# Mutating a minibinder against elongation factor P

Our target was elongation factor P from Candidatus Berkelbacteria, a member of a protein family that helps ribosomes translate runs of proline.

Target sequence: MLNIAQLKVGTKFEYKDEPWIVLESNHLKLGRGGGIQQLKIKNLLNGKIVNQNIKGNEKFEEADIQTKNIQFLYTSNDESFFMDCADFEQFIIKTDLIENKLKFIKSEQNVSGVFYQDKLIEINLPDKVTMKVIGAETGLKGDRQSAGTKPVTIETGAIIQAPLFIKKDDLIVINTQNGTYSERKK

The site lay mostly on strands, where the target's Leu73, Tyr74, Phe81, Met83 and Phe88 offered a hydrophobic surface. Alongside were polar Gln71 and Gln90, acidic Glu89 and Glu108, and a loop from Cys85 to Asp87. We began with a 68-residue minibinder that met this site with its second and third helices.

Starting binder: HESEEARRARRVFEILKERHPDDKLLVARIRLVIKYGNGLLEKYRKMLRTIREYIGDEEVEKAEREAQ

Structure prediction before any mutation:
């Protein structure tokens, strides 16, 4: 059981039968013995963010959130499929929940799966991934050596900006947090 | 060391992959169980249950008969 003082930033708790995480938490005193906890909370199932005021006598359960390593299998327009290669358990998550991450996930990519009561609800990418360039223009117009970048197509089909010297078949390291080129491999 | 039942299961996977080369989810499942299953019958059987739920009993039974 959690009281309002335990609802700190990063706390995951059950609220209205769904898992939520505290994004912001402020205590407001209302004279002697009274208080209101002002929360900004995010629903972990759908990403909805709300502001909620909680009175000092309310109690909550911690949300059962687990993580484990899983591997990417396949994605369709509706569903994306992952597997734990240790026990071959398979997991499905709606593609639209991870659409922004799919451009940095190749076949068999290890990711961290976030689970609520055995249901996959989120994935977390490694900070850096290595991708093969499958398309890059050569002979761009003008001089771009000092500051220029160009679009390249990586093996997932995504387009990123890379230095002008990058060519097809190069291996490049990408920062998954912001989608930027980090370095060329070997 | 791989058992006879494990060898037969692996033959079933190859047959299913050959019959359904355009089914990318099926091919991915088969590729991974062969790569990471380490010849263990228990892991092959778990993947066969998943595949049976996906493509139906009849398709798997046909492959099992051929793998005999």
């Amino acid at each position: 059981m959690l009281n309002i003082a335990q609802l700190k930033v990063g706390t995951k708790f059950e609220y209205k039968d769904e898992p939520w995480i505290v994004l912001e938490s402020n205590h407001l005193k209302l004279g002697r013995g009274g208080g209101i906890q002002q929360l900004k909370i995010k629903n972990l199932l759908n990403g909805k963010i709300v502001n909620q005021n909680i009175k000092g006598n309310e109690k909550f359960e911690e949300a059962d959130i687990q993580t484990k390593n899983i591997q990417f299998l396949y994605t369709s327009n509706d569903e994306s499929f992952f597997m734990d290669c240790a026990d071959f358990e398979q997991f499905i998550i709606k593609t639209d929940l991870i659409e922004n991450k799919l451009k940095f996930i190749k076949s068999e990519q290890n990711v961290s799966g976030v689970f609520y009561q055995d249901k996959l609800i989120e994935i977390n990418l490694p900070d850096k991934v290595t991708m093969k360039v499958i398309g890059a223009e050569t002979g761009l117009k003008g001089d771009r050596q000092s500051a220029g970048t160009k679009p390249v197509t990586i093996e997932t089909g995504a387009i990123i900006q890379a230095p002008l010297f990058i060519k097809k078949d190069d291996l490049i390291v990408i920062n998954t947090q912001n989608g930027t080129y980090s370095e060329r491999k070997k | 060391h791989e058992s006879e039942e494990a060898r037969r299961a692996r033959r079933v996977f190859e047959i299913l992959k050959e019959r359904h080369p355009d089914d990318k989810l099926l091919v991915a499942r088969i590729r991974l169980v062969i790569k990471y299953g380490n010849g263990l019958l228990e892991k092959y059987r778990k993947m066969l249950r998943t595949i049976r739920e996906y493509i139906g009993d009849e398709e798997v039974e046909k492959a099992e008969r051929e793998a005999q």

Every structure and binding effect here was computed, and none was measured. Each mutant was made from the best design so far, which I'll call the template, and compared with it. Mutations always refer to the binder.

## 1. R31E

When R31E was applied, binding was predicted to weaken. Arg31, on helix 2, had only grazed the target's Glu108, and the mutant could not be placed reliably. Putting a negative charge near that acid may have caused repulsion, so even a marginal position could matter. We kept the arginine.

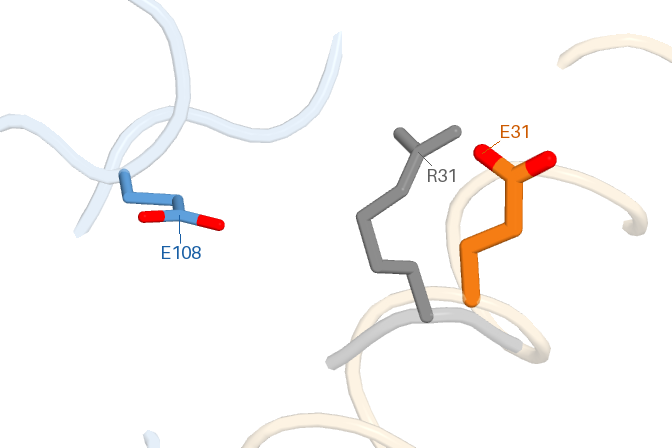
R31E beside Glu108, with the old side chain in gray, the new one in orange and target residues in blue. Throughout, dashed lines are the polar contacts of just the one model drawn; only those that persist from model to model count as bonds in the text.

## 2. Y36N

The short version for Y36N: likely worse binding. Tyr36, on helix 2, had rested against the target's Gln71, Cys85 and Phe88. With asparagine, the binding arrangement became uncertain. A small polar side chain probably could not cover the surface that the ring had covered, and tyrosine stayed.

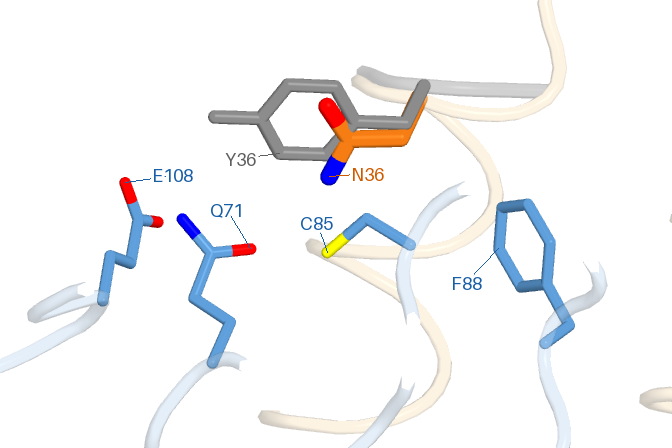
Y36N with the target's Gln71, Cys85, Phe88 and Glu108.

## 3. K24G

The predicted effect of K24G on binding was favorable. Lys24, on helix 2, had leaned on the target's Tyr74, whereas glycine hardly reached it. Less contact does not explain a gain, though the lysine was apparently dispensable. This mutant became the template.

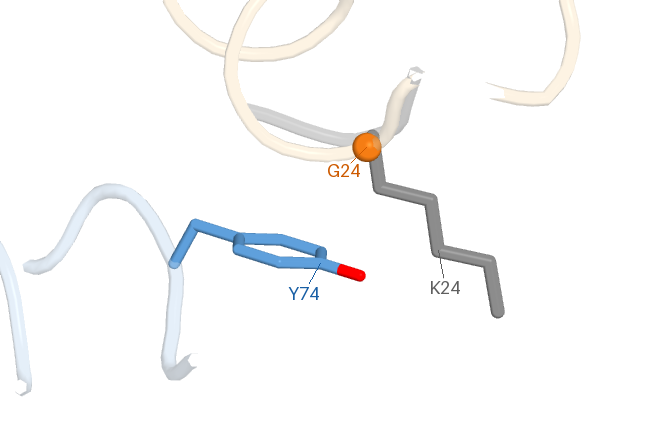
K24G next to the target's Tyr74.

## 4. R31Y and Y36L

In this binder, R31Y with Y36L sharply reduced predicted binding. On helix 2, Arg31 had skimmed the target's Ser107 and Glu108, while Tyr36 lay against Cys85 and Phe88. No trustworthy complex emerged for the mutant. It gave up both a positive charge and a well-placed ring, so we could not divide the blame. Neither mutation was kept.

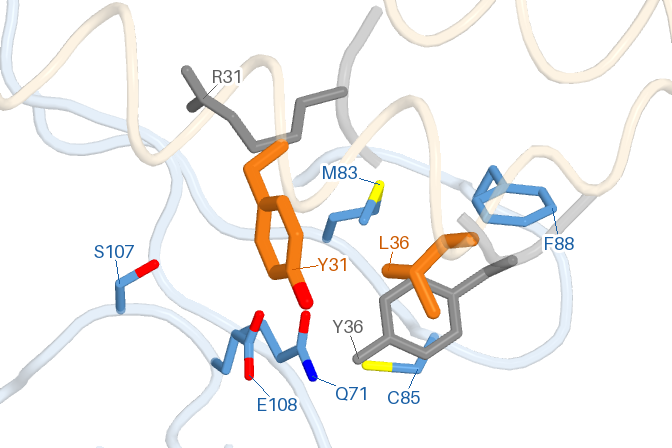
R31Y and Y36L with the target's Gln71, Met83, Cys85, Phe88, Ser107 and Glu108.

## 5. K35N

Next came K35N, and predicted binding was greatly diminished by it. Lys35, on helix 2, had lain along the target's Glu108 and formed a salt bridge with it. Asparagine, shorter and uncharged, scarcely met that glutamate, and the binder's Arg29 also lost its packing against the target's Gln90. The missing charge pair was the likeliest cause, and we retained lysine.

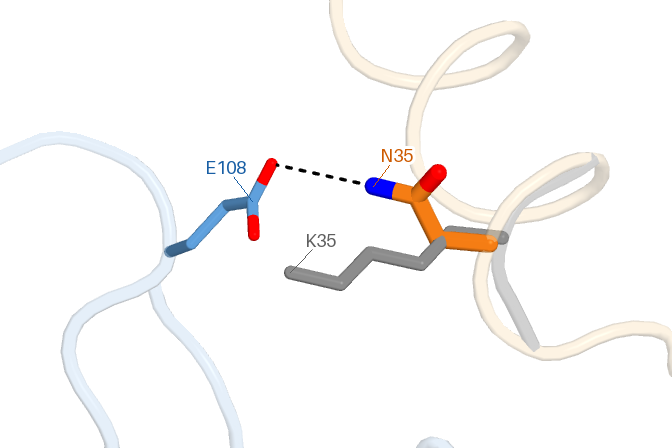
K35N opposite the target's Glu108.

## 6. R29E

With R29E applied, binding was expected to weaken severely. Arg29, on helix 2, had nestled against the target's Gln90 and hydrogen-bonded to it. The mutant's position on the target was unresolved, so any reason is tentative, but a carboxylate may have been a poor fit beside this largely hydrophobic surface. The template stood.

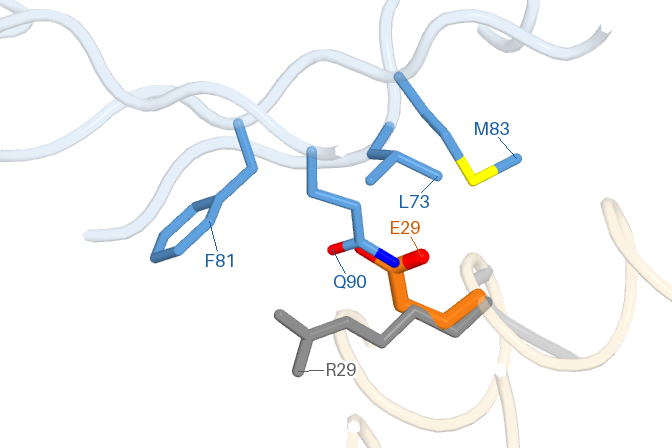
R29E, laid onto the template's pose, with the target's Leu73, Phe81, Met83 and Gln90.

## 7. I30V and L40D

The short version for I30V with L40D: likely better binding. Position 30 sat on helix 2 and position 40 in a loop, and neither made lasting contact with the target before or after. The contacts therefore offered no explanation. Aspartate might have suited the loop better than leucine, but neither mutation was tested alone. Both entered the template.

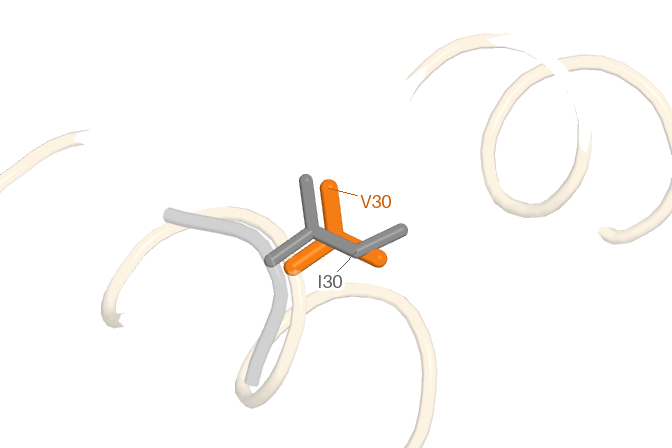
I30V, with no target residue near enough to be drawn.

## 8. L25Y

The computed effect of L25Y on binding was strongly detrimental. Leu25, on helix 2, had fitted against the target's aromatic Tyr74 and Phe81. With tyrosine there, no dependable binding geometry was found. A rigid ring tipped with a hydroxyl may not have fitted where the flexible leucine did, and leucine remained.

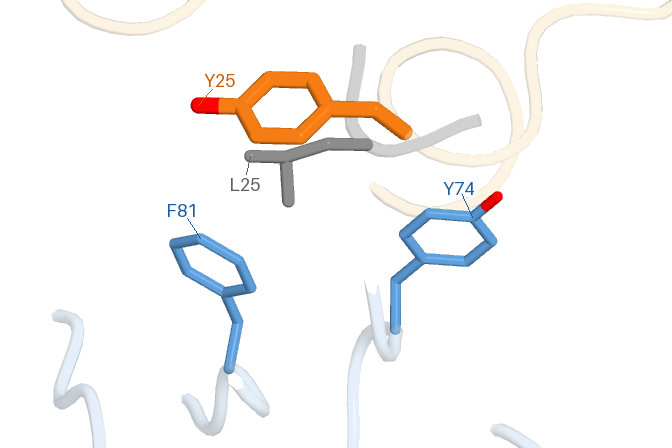
L25Y with the target's Tyr74 and Phe81.

## 9. K46I

In this binder, K46I lowered predicted binding. Lys46, on helix 3, had lain across the target's Phe88 and Glu89, hydrogen-bonded to the backbone of Asp87 and formed a salt bridge with Glu89. Isoleucine kept only the Phe88 contact. It could imitate lysine's hydrocarbon stem but not its charged tip, which probably explained the loss. We kept lysine.

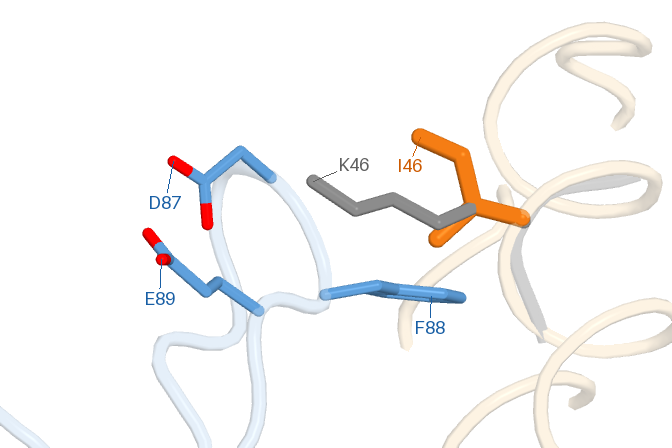
K46I with the target's Asp87, Phe88 and Glu89.

## 10. L25V

We then examined L25V, and predicted binding fell steeply. Leucine's contacts with the target's Tyr74 and Phe81 gave way to a complex too uncertain to interpret. Valine is also hydrophobic, but it is shorter and less comfortable in a helix. Together with the tyrosine result, this suggested that shape mattered at position 25. The template was unchanged.

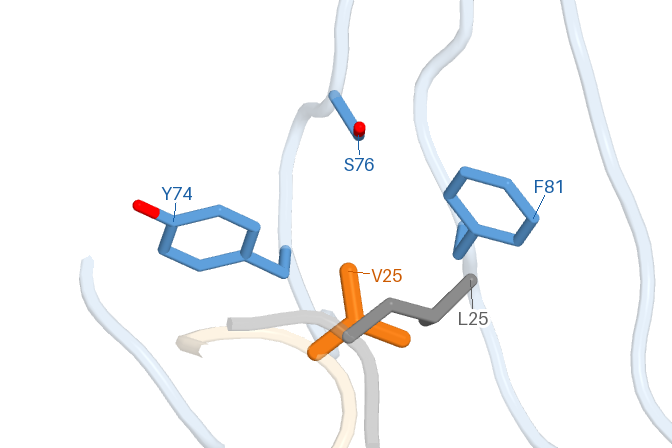
L25V with the target's Tyr74, Ser76 and Phe81.

## 11. R29A

When R29A was applied, the modelled interaction weakened greatly. Arginine's hydrogen bond to the target's Gln90 disappeared, and alanine made no persistent contact. The binder's Thr50 picked up Gln90, but its Leu25 lost contact with Phe81, Val33 with Phe88, and Lys35 its packing along Glu108. So small a side chain may have let helix 2 settle differently. Arginine stayed.

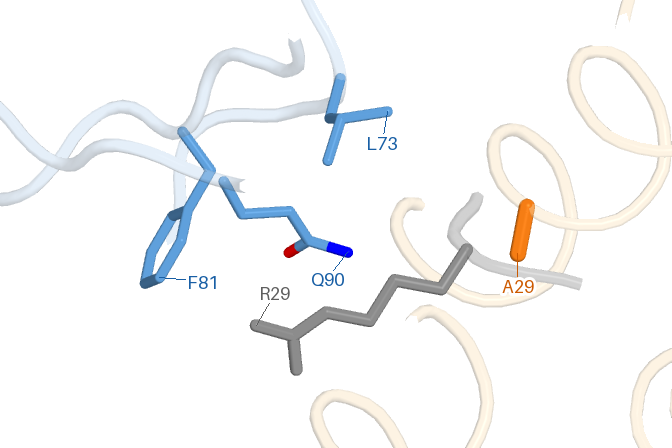
R29A with the target's Leu73, Phe81 and Gln90.

## 12. K43F

The short version for K43F: likely much worse binding. Lys43, on helix 3, had rested against the target's Phe88. You might expect another aromatic ring to pair well with that one, yet the mutant could not be positioned with confidence. Perhaps the rigid ring crowded the neighboring target loop. We discarded it.

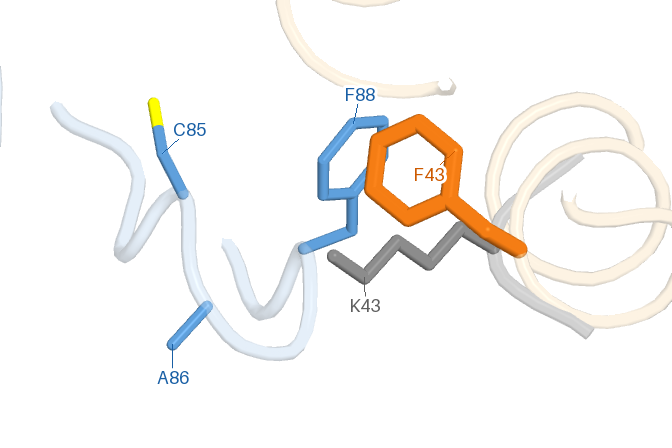
K43F, superimposed on the template's pose, with the target's Cys85, Ala86 and Phe88.

## 13. L32E

The modelled effect of L32E on binding was unfavorable. Leu32, on helix 2, had touched the target's Leu73, Met83 and Glu108. Glutamate still reached Leu73 and Met83, but brought its negative charge close to Glu108. Repulsion, along with the cost of holding a charge against hydrophobic residues, probably accounted for the decline. The mutation was dropped.

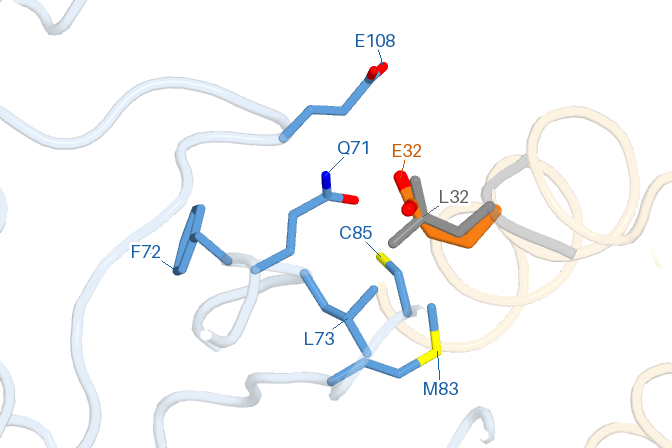
L32E with target residues including Leu73, Met83 and Glu108.

## 14. L32F

In this binder, L32F boosted predicted binding. Phenylalanine kept leucine's contacts with the target's Leu73 and Met83, gave up Glu108, and extended to Cys85 and Phe88. The binder's Ala28 also came to rest against Tyr74. The larger ring appeared to fill this hydrophobic patch more completely, and the mutant became our template.

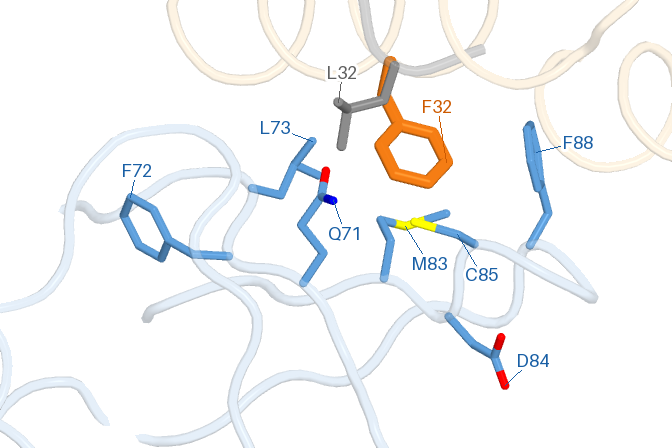
L32F with target residues including Leu73, Met83, Cys85 and Phe88.

## 15. A28K and K43L

Next we considered A28K with K43L, and predicted binding was much diminished. Ala28, on helix 2, had sat close against the target's Leu73 and Tyr74, and Lys43 against Phe88. The mutant yielded no reliable complex. Lysine may have been too large at 28, or leucine unsuitable at 43, but the pair could not tell us which. Neither was carried forward.

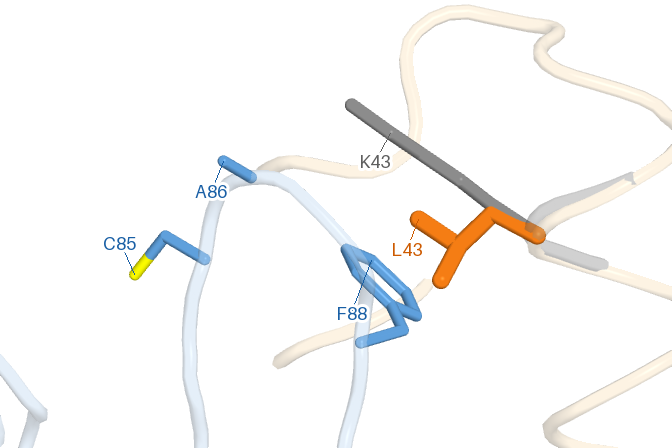
K43L, overlaid on the template's pose, with the target's Cys85, Ala86 and Phe88.

## 16. L25F

With L25F applied, binding was predicted to weaken markedly. Phenylalanine touched the target's Tyr74 and Phe81 just as leucine had, and the binder's Met47 gained contact with Met83. Those contacts did not explain the drop. Since tyrosine and valine had also fared badly, the position seemed to favor leucine's particular shape, and we kept it.

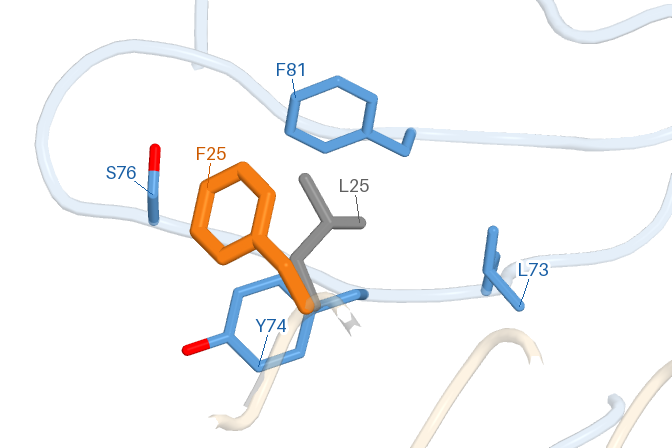
L25F with the target's Leu73, Tyr74, Ser76 and Phe81.

## 17. R29T

The short version for R29T: likely little or no change in binding. Threonine lost arginine's hydrogen bond to the target's Gln90 and only brushed Leu73. Meanwhile, the binder's Tyr54 hydrogen-bonded to Gln90 and its Met47 met Met83.

These contacts may have compensated, although a substitute bond to Gln90 had not rescued alanine in the earlier template. Arginine was thus replaceable here, but with no clear gain we retained it.

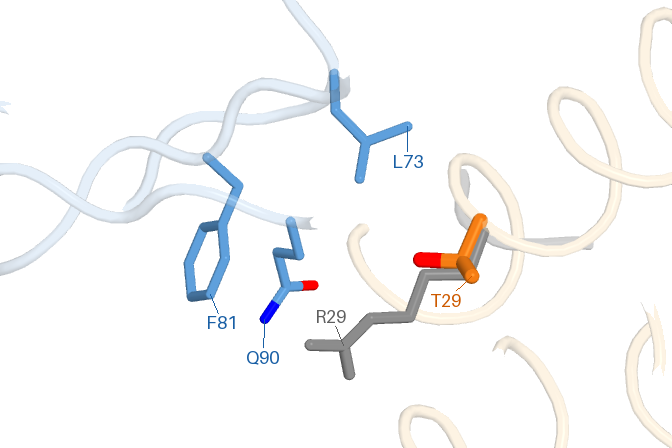
R29T with the target's Leu73, Phe81 and Gln90.

## 18. Y36F and K46R

The predicted effect of Y36F with K46R on binding was roughly neutral. Phe36 lost tyrosine's hydrogen bonds to the target's Gln71 and Glu108, but stayed against Cys85 and Phe88 and now leaned on Glu108. Arg46 preserved the bond to the Asp87 backbone and the contacts with Phe88 and Glu89, though not the salt bridge.

Elsewhere, the binder's Phe32 reached Gln71, Met47 reached Met83, and Lys43 hydrogen-bonded to the Cys85 backbone. Gains may have offset losses, and neither mutation could be judged alone. The template stood.

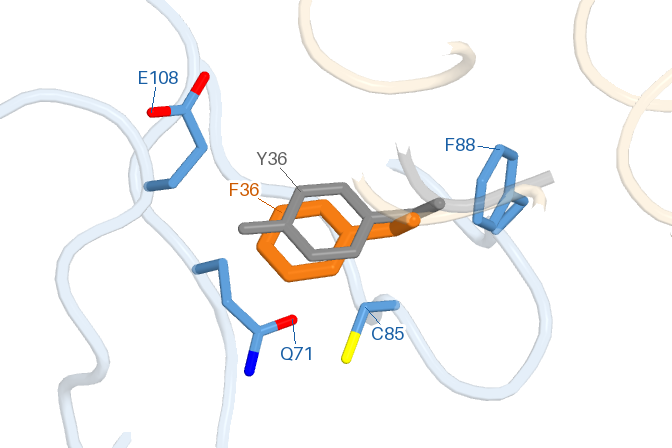
Y36F with the target's Gln71, Cys85, Phe88 and Glu108.

## The best design and what the target wanted

The best design was mutant 14, which carried K24G, I30V, L40D and L32F. It was predicted to bind far better than the starting binder, and its interface was modelled with confidence.

Final binder: HESEEARRARRVFEILKERHPDDGLLVARVRFVIKYGNGDLEKYRKMLRTIREYIGDEEVEKAEREAQ

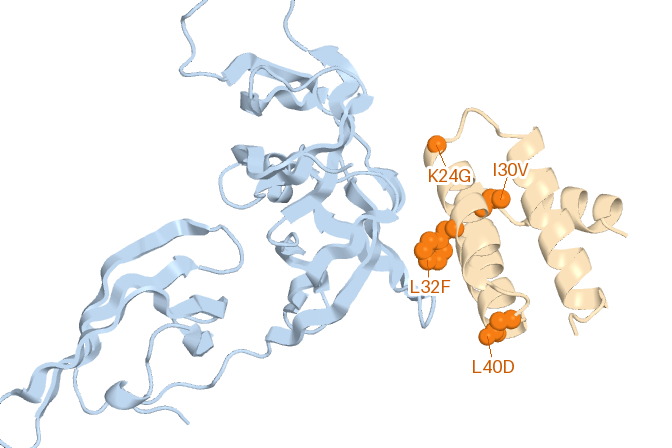
The final complex, with the target in pale blue, the binder in pale orange and side chains differing from the start as orange spheres.

The predictions favored a closely fitted hydrophobic center on binder helix 2. Phenylalanine at 32 spanned the target's Leu73, Met83, Cys85 and Phe88, and leucine at 25 suited Tyr74 and Phe81. An aromatic ring at 36 covered Cys85 and Phe88, with tyrosine adding hydrogen bonds to Gln71 and Glu108. The binder's Ala28, Val33 and Met47 completed this surface, though none was mutated alone.

Around that center, the predictions favored long, positively charged side chains: Lys35 paired with the target's Glu108, Lys46 with Glu89 and the Asp87 backbone, and Lys43 lay against Phe88. Arg29 bonded to Gln90, although threonine did about as well.

The choices to avoid, by these predictions, were glutamate at binder positions 29, 31 or 32, alanine at 29, asparagine at 35 or 36, isoleucine at 46, and valine at 25. Added bulk was favored only selectively: an aromatic ring improved predicted binding at 32, but cost heavily at 25 and 43.